Tuning a nanobody against NrdH-redoxin

The target is NrdH-redoxin from Bacillaceae, a small redox protein, and the sequence used may be just one domain of it. The binding site joins an acidic helix, a loop and the strand that follows, with a few contacts near the C-terminus.

Target sequence: MEVTLYTRPGCTLCEEARQDIEALAEDYEFQFRQVNIDEDPVLLEKYSSRIPVVAIDGEEVLVTRVSRYRFRKALEARQGRAVAGKESVDRER

Starting nanobody: QVQLVESGGGSAQPGGSLRLSCAVSGSISGIFYAGWFRQAPGKQRELVARIIPRRRSINYADSVKGRFTISRDNGWNTVYLQSNSLKPEDSAVYYCNVKASETTGYYFRNYWGQGTQVTVSS

A model of the two together, with the target as the first chain:
Amino acid sequence: MEVTLYTRPGCTLCEEARQDIEALAEDYEFQFRQVNIDEDPVLLEKYSSRIPVVAIDGEEVLVTRVSRYRFRKALEARQGRAVAGKESVDRER
Amino acid sequence: QVQLVESGGGSAQPGGSLRLSCAVSGSISGIFYAGWFRQAPGKQRELVARIIPRRRSINYADSVKGRFTISRDNGWNTVYLQSNSLKPEDSAVYYCNVKASETTGYYFRNYWGQGTQVTVSS
Repeated sequence: MEVTLYTRPGCTLCEEARQDIEALAEDYEFQFRQVNIDEDPVLLEKYSSRIPVVAIDGEEVLVTRVSRYRFRKALEARQGRAVAGKESVDRER
Repeated sequence: QVQLVESGGGSAQPGGSLRLSCAVSGSISGIFYAGWFRQAPGKQRELVARIIPRRRSINYADSVKGRFTISRDNGWNTVYLQSNSLKPEDSAVYYCNVKASETTGYYFRNYWGQGTQVTVSS
């Protein structure tokens, strides 16, 4: 599972989204990368008024309004429960 | 590129011990977690033990608590699993797993080893 954050330098909401995604790094199984939309004219046109945009495996799941709660729900819809996939794993959420 | 290589698997008698090692190579800038999973034939892969540095915590599966100990060196070059009081139920392929950032900032990935077989005779 790959999570992509479409972002640009100086975007405060994008930095908050990055922090919310990273906060779940220990609890869910996913890879994470950021894409700077300023480096690609196609991405800039597509995303400049919509960032932060979070995609999971290429599907946009959160647009502009990104929170830890919304991101967790998007992960759980695709992966189910946290990393072990079983309720017997004891960890803080 | 980051690579994980397990070693230390093999055969043991019930009550015996094995020490598993996971050699971590490549450029890593931060560790989110490092641990061991196992998978027996016909079963789902399960967590055995995990270190979570940012939480200063170690999680163990209930089935191994008190018997297995996870550790690492200071540089995260090696992650260990000391497996004591082994039972036939511990027979599985053991996989090292590390979730880490590469030196390129906020890009992080899960890395998996190829696995090492542990077989505990009945």

Residues are numbered sequentially along each chain, not by an antibody scheme. Nothing here is measured in a lab: every structure and every effect comes from computer prediction. Each mutant is compared with the reference, the best design up to that point, which begins as the starting nanobody.

What do S57T in CDR2 and K99R in CDR3 do together? They give a large predicted loss, with no reliable binding pose. The binder's Ser57 has no stable contact, but its Lys99 hydrogen-bonds to the backbone of target Ala25, Tyr28 and Phe30. Arginine keeps the charge, yet its broad, flat tip may not fit where lysine's compact amine does.

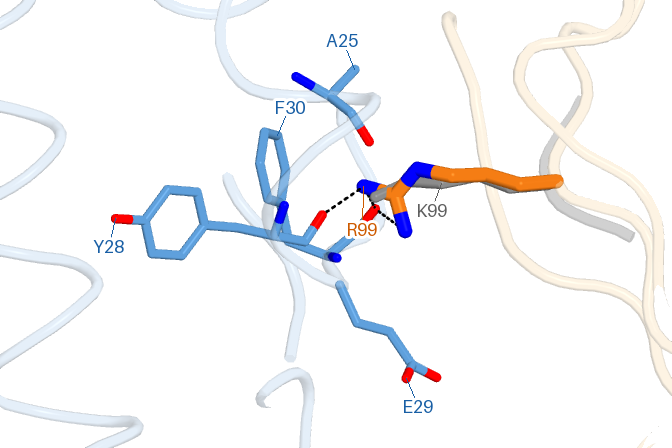
K99R beside target Ala25, Tyr28 and Phe30, with the old side chain gray, the new one orange and target residues blue. Only one of the repeated predictions is pictured each time, with dashes for its possible hydrogen bonds; the discussion ignores those that don't recur across predictions.

How does the nanobody fare with R50I and R54S, both in CDR2? The pair is expected to hurt badly, and the model cannot place the mutant with confidence. Binder Arg50 only grazes the target, whereas Arg54 forms salt bridges with target Glu22 and Glu26 and a hydrogen bond to the Glu22 backbone. Removing two positive charges opposite an acidic helix is a plausible cause.

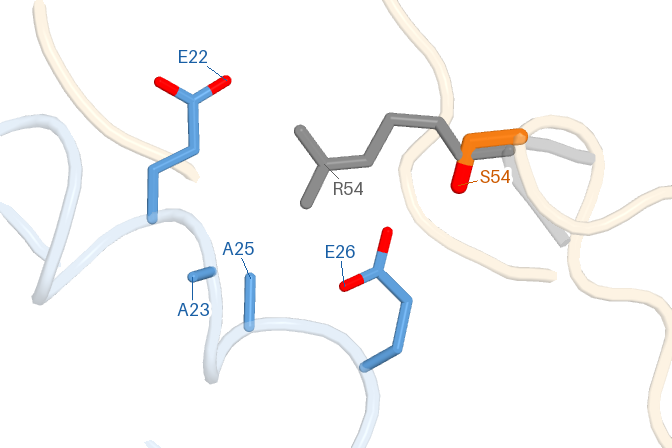
R54S near target Glu22 and Glu26, with the mutant overlaid on the reference pose.

What about F32L and Y33F in CDR1? This mutant is a far poorer predicted binder and has no dependable pose. In the reference, binder Phe32 lies against target Glu22, Ala25 and Glu26, and binder Tyr33 against Glu26. Losing a ring at one position and a hydroxyl at the other may spoil a close fit to the helix.

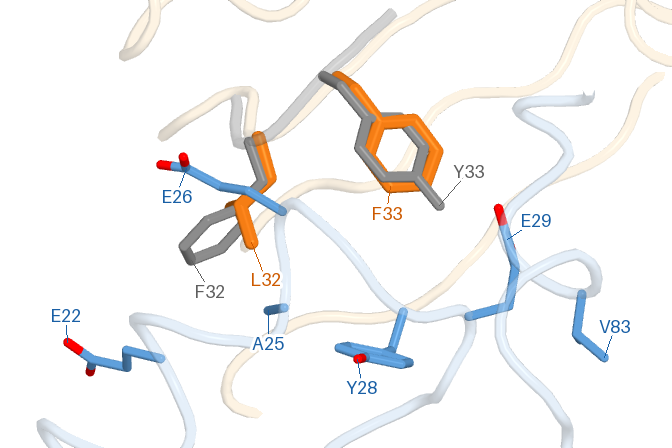
F32L and Y33F facing target Glu22, Ala25 and Glu26.

What follows from R54K in CDR2 with Y107N in CDR3? The predicted effect is negative. Binder Lys54 merely rests on target Glu26, without arginine's salt bridges or backbone bond. The pose moves, and binder Arg55 pairs with Glu26. Binder Asn107 gives up tyrosine's packing on target Arg33 but hydrogen-bonds to target Phe32 and Gln34. The new bonds apparently do not repay the losses.

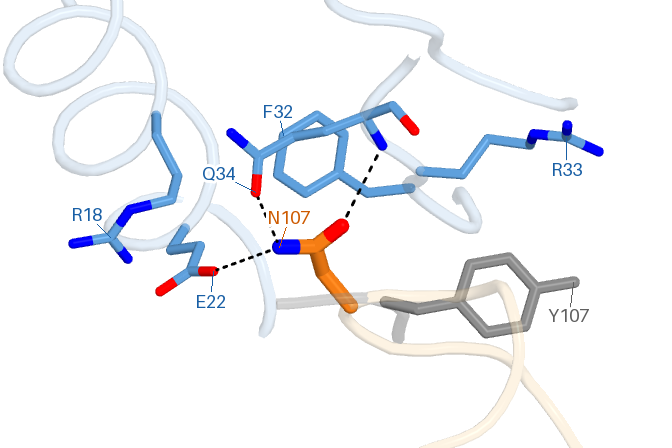
Y107N beside target Phe32, Arg33 and Gln34.

And if R54K comes with N59S in CDR2? The result is a large predicted loss, and no convincing complex emerges. Binder Asn59 only brushes target Arg91, so suspicion falls on position 54. Both lysine mutants lose ground, suggesting that arginine's forked, multiply bonding tip matters beyond its charge, though neither tests it alone.

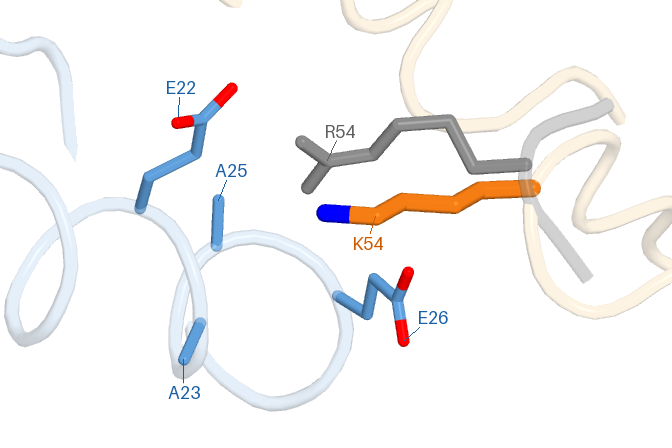
R54K near target Glu22 and Glu26.

How do R55H in CDR2 and Y106Q in CDR3 compare with the reference? They are expected to hurt. Binder Arg55 has a salt bridge to target Asp27, while the mostly neutral histidine hydrogen-bonds to Glu26 instead. Binder Gln106 gains backbone bonds with target Gln34, which tyrosine hardly reaches. In the shifted pose, binder Arg54 also loses its bond to the target's Glu22 backbone. These two lost links may outweigh the additions.

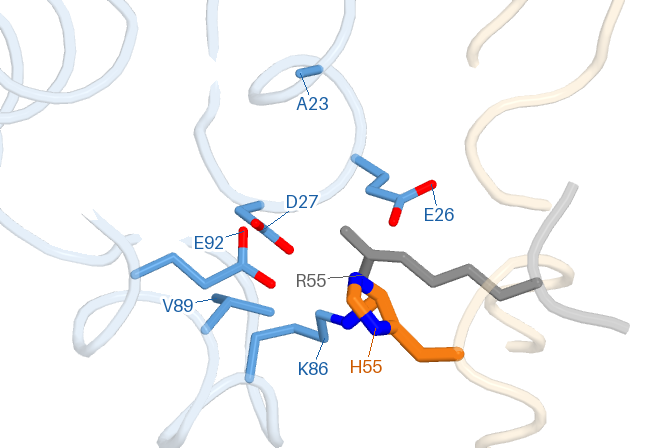
R55H beside target Glu26 and Asp27.

What if Y106Q is paired with F108G in CDR3? The predicted effect is strongly negative, leaving the pose uncertain. Binder Phe108 packs among target Glu22, Ala25, Phe30 and Phe32, and its backbone bonds to that Phe32. Glycine would empty this largely hydrophobic patch and loosen the loop, which probably explains why this mutant fares worse than the previous one with Y106Q.

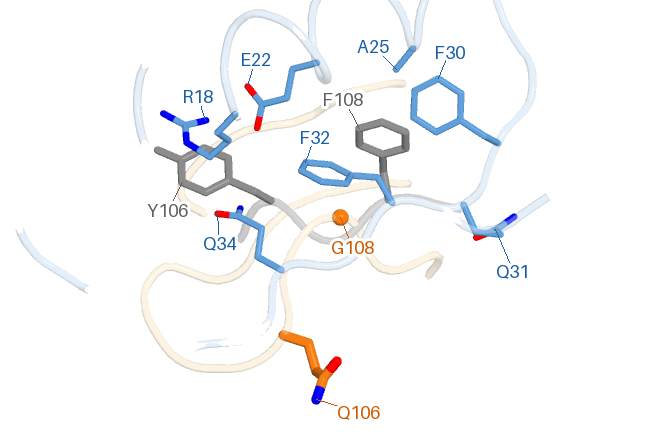
F108G and Y106Q near target Ala25, Phe30, Phe32 and Gln34.

What comes of R55K in CDR2 and N110D in CDR3? They bring a predicted gain, and this mutant becomes the reference. Binder Lys55 keeps the salt bridge to target Asp27, so either positive side chain can serve. Binder Asp110 has no lasting contact, where asparagine grazes target Glu29 and Phe30. The pose shifts, but these contacts do not explain the gain.

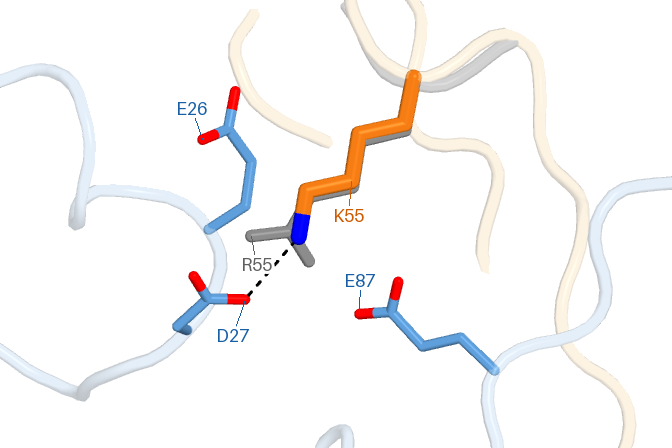
R55K near target Glu26 and Asp27, with the Arg55 binder overlaid on the mutant's pose.

How does this reference respond to K99N and F108Y in CDR3? It becomes a much poorer predicted binder, with no trustworthy pose. Asparagine at binder position 99 is neutral and probably too short for lysine's three backbone partners. Tyrosine at 108 would bring a hydroxyl to the nonpolar patch around target Ala25 and Phe30. Either could be responsible.

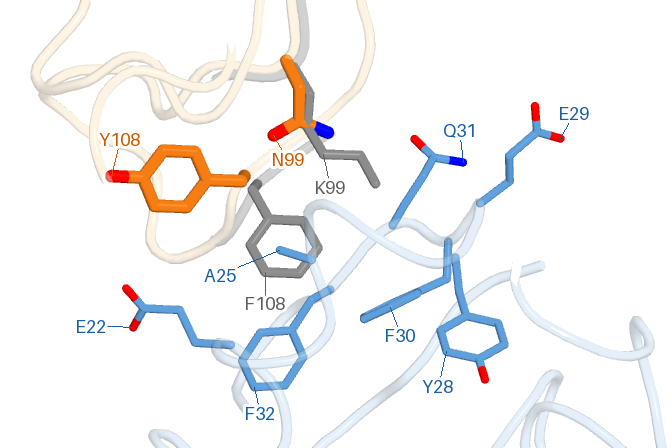
F108Y and K99N near target Ala25, Tyr28, Phe30 and Phe32, with the mutant overlaid on the reference pose.

What is the effect of Y107S and R109Y in CDR3? It is a predicted loss. In the current reference, binder Tyr107 hydrogen-bonds to target Arg18 and Glu22 and packs against target Phe32, while the small serine only skims the strand. Binder Tyr109 still touches target Gln31 but lacks arginine's hydrogen bond. The pose moves and binder Arg54 lets go of target Glu22. New backbone bonds to target Ser88 and Glu92 seem not to compensate.

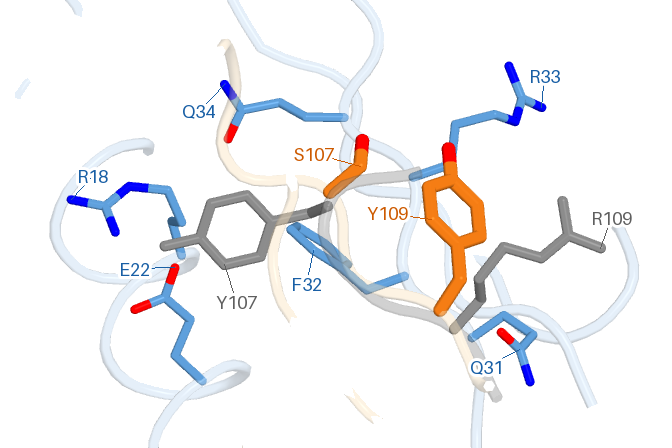
Y107S and R109Y near target Arg18, Glu22, Gln31 and Phe32.

Where do G105P and F108M in CDR3 lead? The predicted effect is positive, and both are carried into the new reference. Binder Met108 keeps the packing on target Ala25, Phe30 and Phe32 and the backbone bond, while Pro105 makes no stable contact. As the pose adjusts, binder Tyr106 trades target Glu2 for Glu22 and Gln34, and binder Tyr107 bonds to target Gln31. Binder Arg54 loses its salt bridge to Glu22 but keeps the backbone bond. Proline may stiffen the loop while flexible methionine adapts to the patch, but their shares cannot be separated.

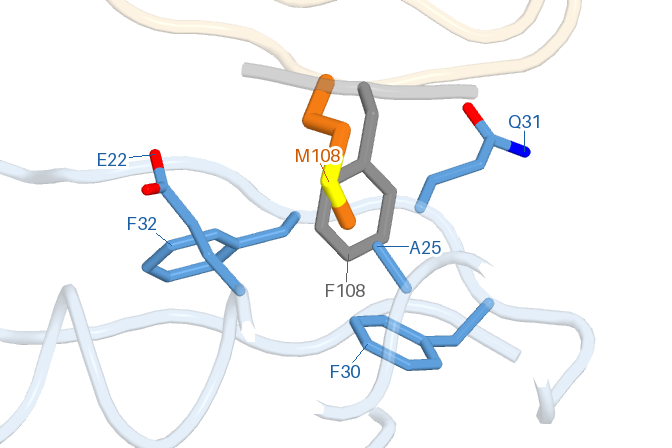
F108M against target Ala25, Phe30 and Phe32.

What happens with P53A and S57T in CDR2? They are expected to hurt greatly. Neither original binder residue holds a steady contact, and the replacements only graze the target. Yet the pose changes, and binder Arg54 loses both its salt bridge to target Glu26 and its bond to the Glu22 backbone. Proline may hold that neighboring arginine in position, although S57T could contribute.

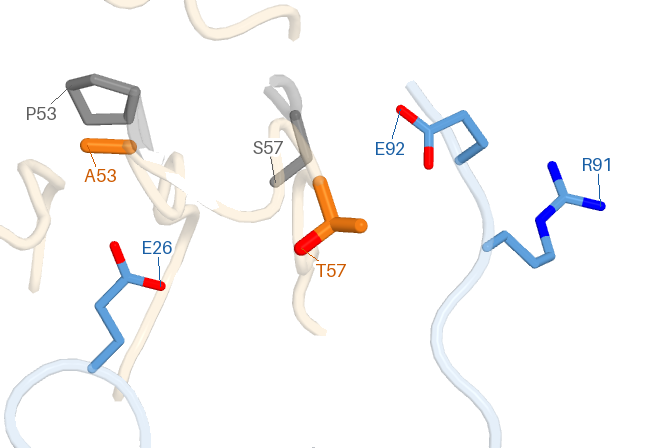
S57T and P53A near target Glu26, Arg91 and Glu92.

And P53A together with K99L in CDR3? This is a large predicted loss, with no credible pose. Leucine's hydrocarbon side chain cannot replace the hydrogen bonds from binder Lys99 to the target backbone, and P53A may again unsettle CDR2.

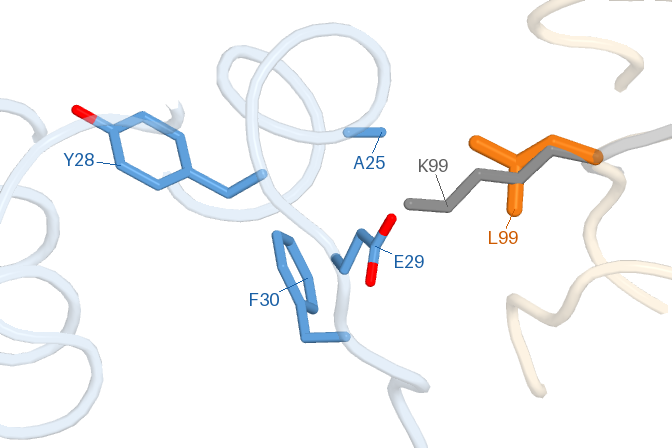
K99L near target Ala25, Tyr28 and Phe30, with the mutant overlaid on the reference pose.

How does K99L fare alongside I52K in CDR2? The mutant is a far poorer predicted binder. Binder Leu99 still touches target Ala25, but all three backbone bonds vanish. Binder Lys52 swaps isoleucine's packing on target Glu26 for a salt bridge to Asp27. Binder Arg54 regains its bridge to target Glu22 while losing the Glu26 bridge and its backbone bond. Extra charge pairing seems a poor substitute for these specific contacts.

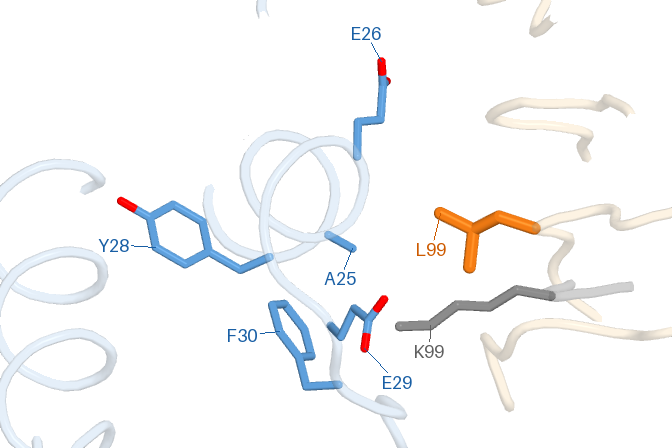
K99L beside target Ala25, Tyr28 and Phe30.

What do Y33V in CDR1 and Y106F in CDR3 bring? The predicted effect is strongly negative. Binder Val33 scarcely reaches target Glu26, and the neighboring binder Phe32 loses contact with Ala25 and Glu26. Binder Phe106 stays on the strand but, lacking a hydroxyl, loses the bond to target Glu22, as well as contact with Arg18. Binder Arg54 loses its backbone bond, and Asp110 sits near the like-charged target Glu29. Both substitutions probably weaken the hold on the helix.

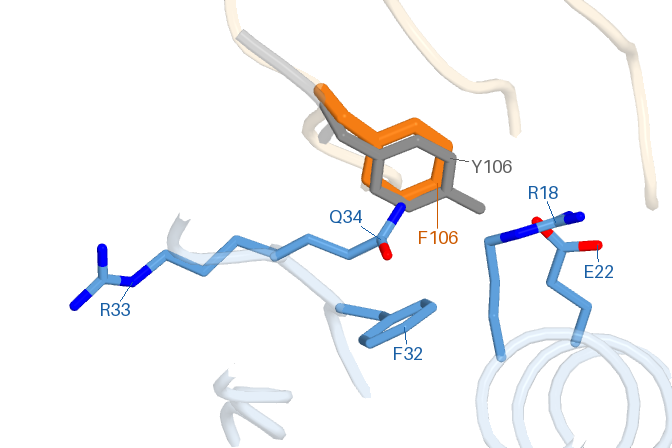
Y106F near target Arg18, Glu22, Phe32 and Gln34.

What about F32W in CDR1 with K99T in CDR3? The pair is expected to hurt severely, and the binder cannot be placed reliably. Tryptophan at binder position 32 may crowd the helix, while threonine at 99 is uncharged and likely too short to bridge the target's backbone oxygens.

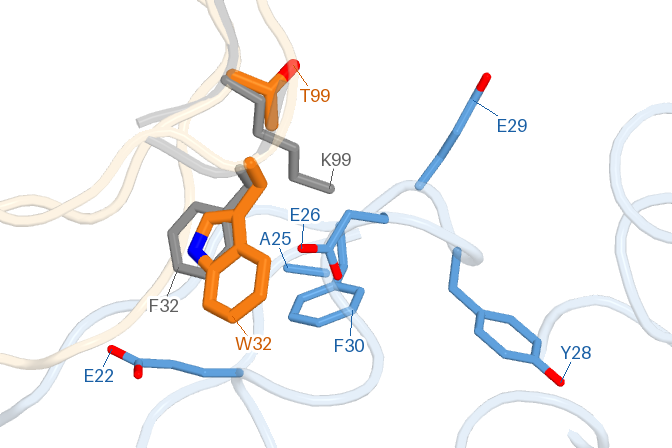
F32W and K99T near target Ala25, Glu26 and Phe30, with the mutant overlaid on the reference pose.

How do I52H in CDR2 and Y106I in CDR3 turn out? They give a large predicted loss. Binder His52 adds a hydrogen bond to target Glu26, but in the altered pose binder Arg54 loses its bridge to that residue and its bond to the Glu22 backbone. Binder Ile106 touches only target Gln34, whereas tyrosine spans helix and strand. Competition for Glu26 and the missing ring may both count.

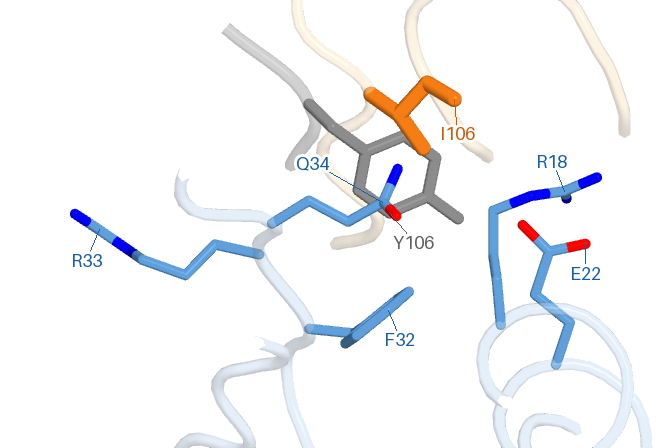
Y106I near target Arg18, Glu22, Phe32 and Gln34.

The best design carries R55K, G105P, F108M and N110D. It is a far better predicted binder than the starting nanobody, and its interface is modelled with confidence.

Final nanobody: QVQLVESGGGSAQPGGSLRLSCAVSGSISGIFYAGWFRQAPGKQRELVARIIPRKRSINYADSVKGRFTISRDNGWNTVYLQSNSLKPEDSAVYYCNVKASETTPYYMRDYWGQGTQVTVSS

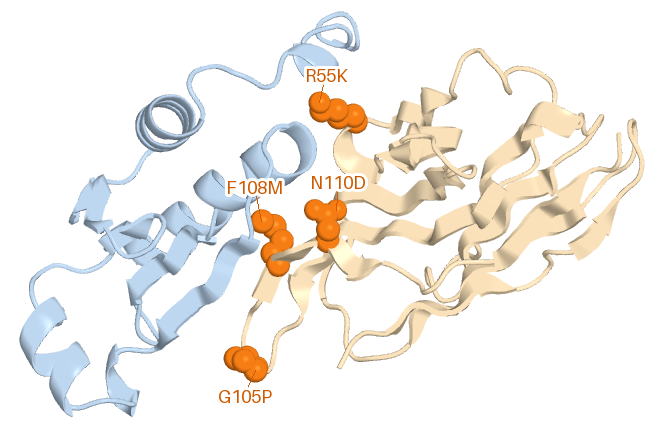
The final complex, with the target pale blue, the binder pale orange and side chains that differ from the start as orange spheres.

What does this target want from a binder? Because substitutions come in pairs, each preference is an inference. Along the acidic helix, the predictions favor binder Arg54 bonded to target Glu26 and the Glu22 backbone, a positive residue at 55 for target Asp27, and packing from binder Phe32, Tyr33 and Ile52. Where the helix ends, they favor binder Lys99 bonded to the backbone of target Ala25, Tyr28 and Phe30. Along the strand, they favor tyrosines at binder positions 106 and 107, and a sizeable nonpolar side chain such as methionine at 108, against target Ala25, Phe30 and Phe32. Binder Pro53 and Pro105 may help by shaping their loops. The predictions argue against replacing Lys99 or Arg54 even with another positive residue, putting glycine or tyrosine at 108, shrinking the contacting aromatic side chains, and adding polar contacts at the expense of these anchors.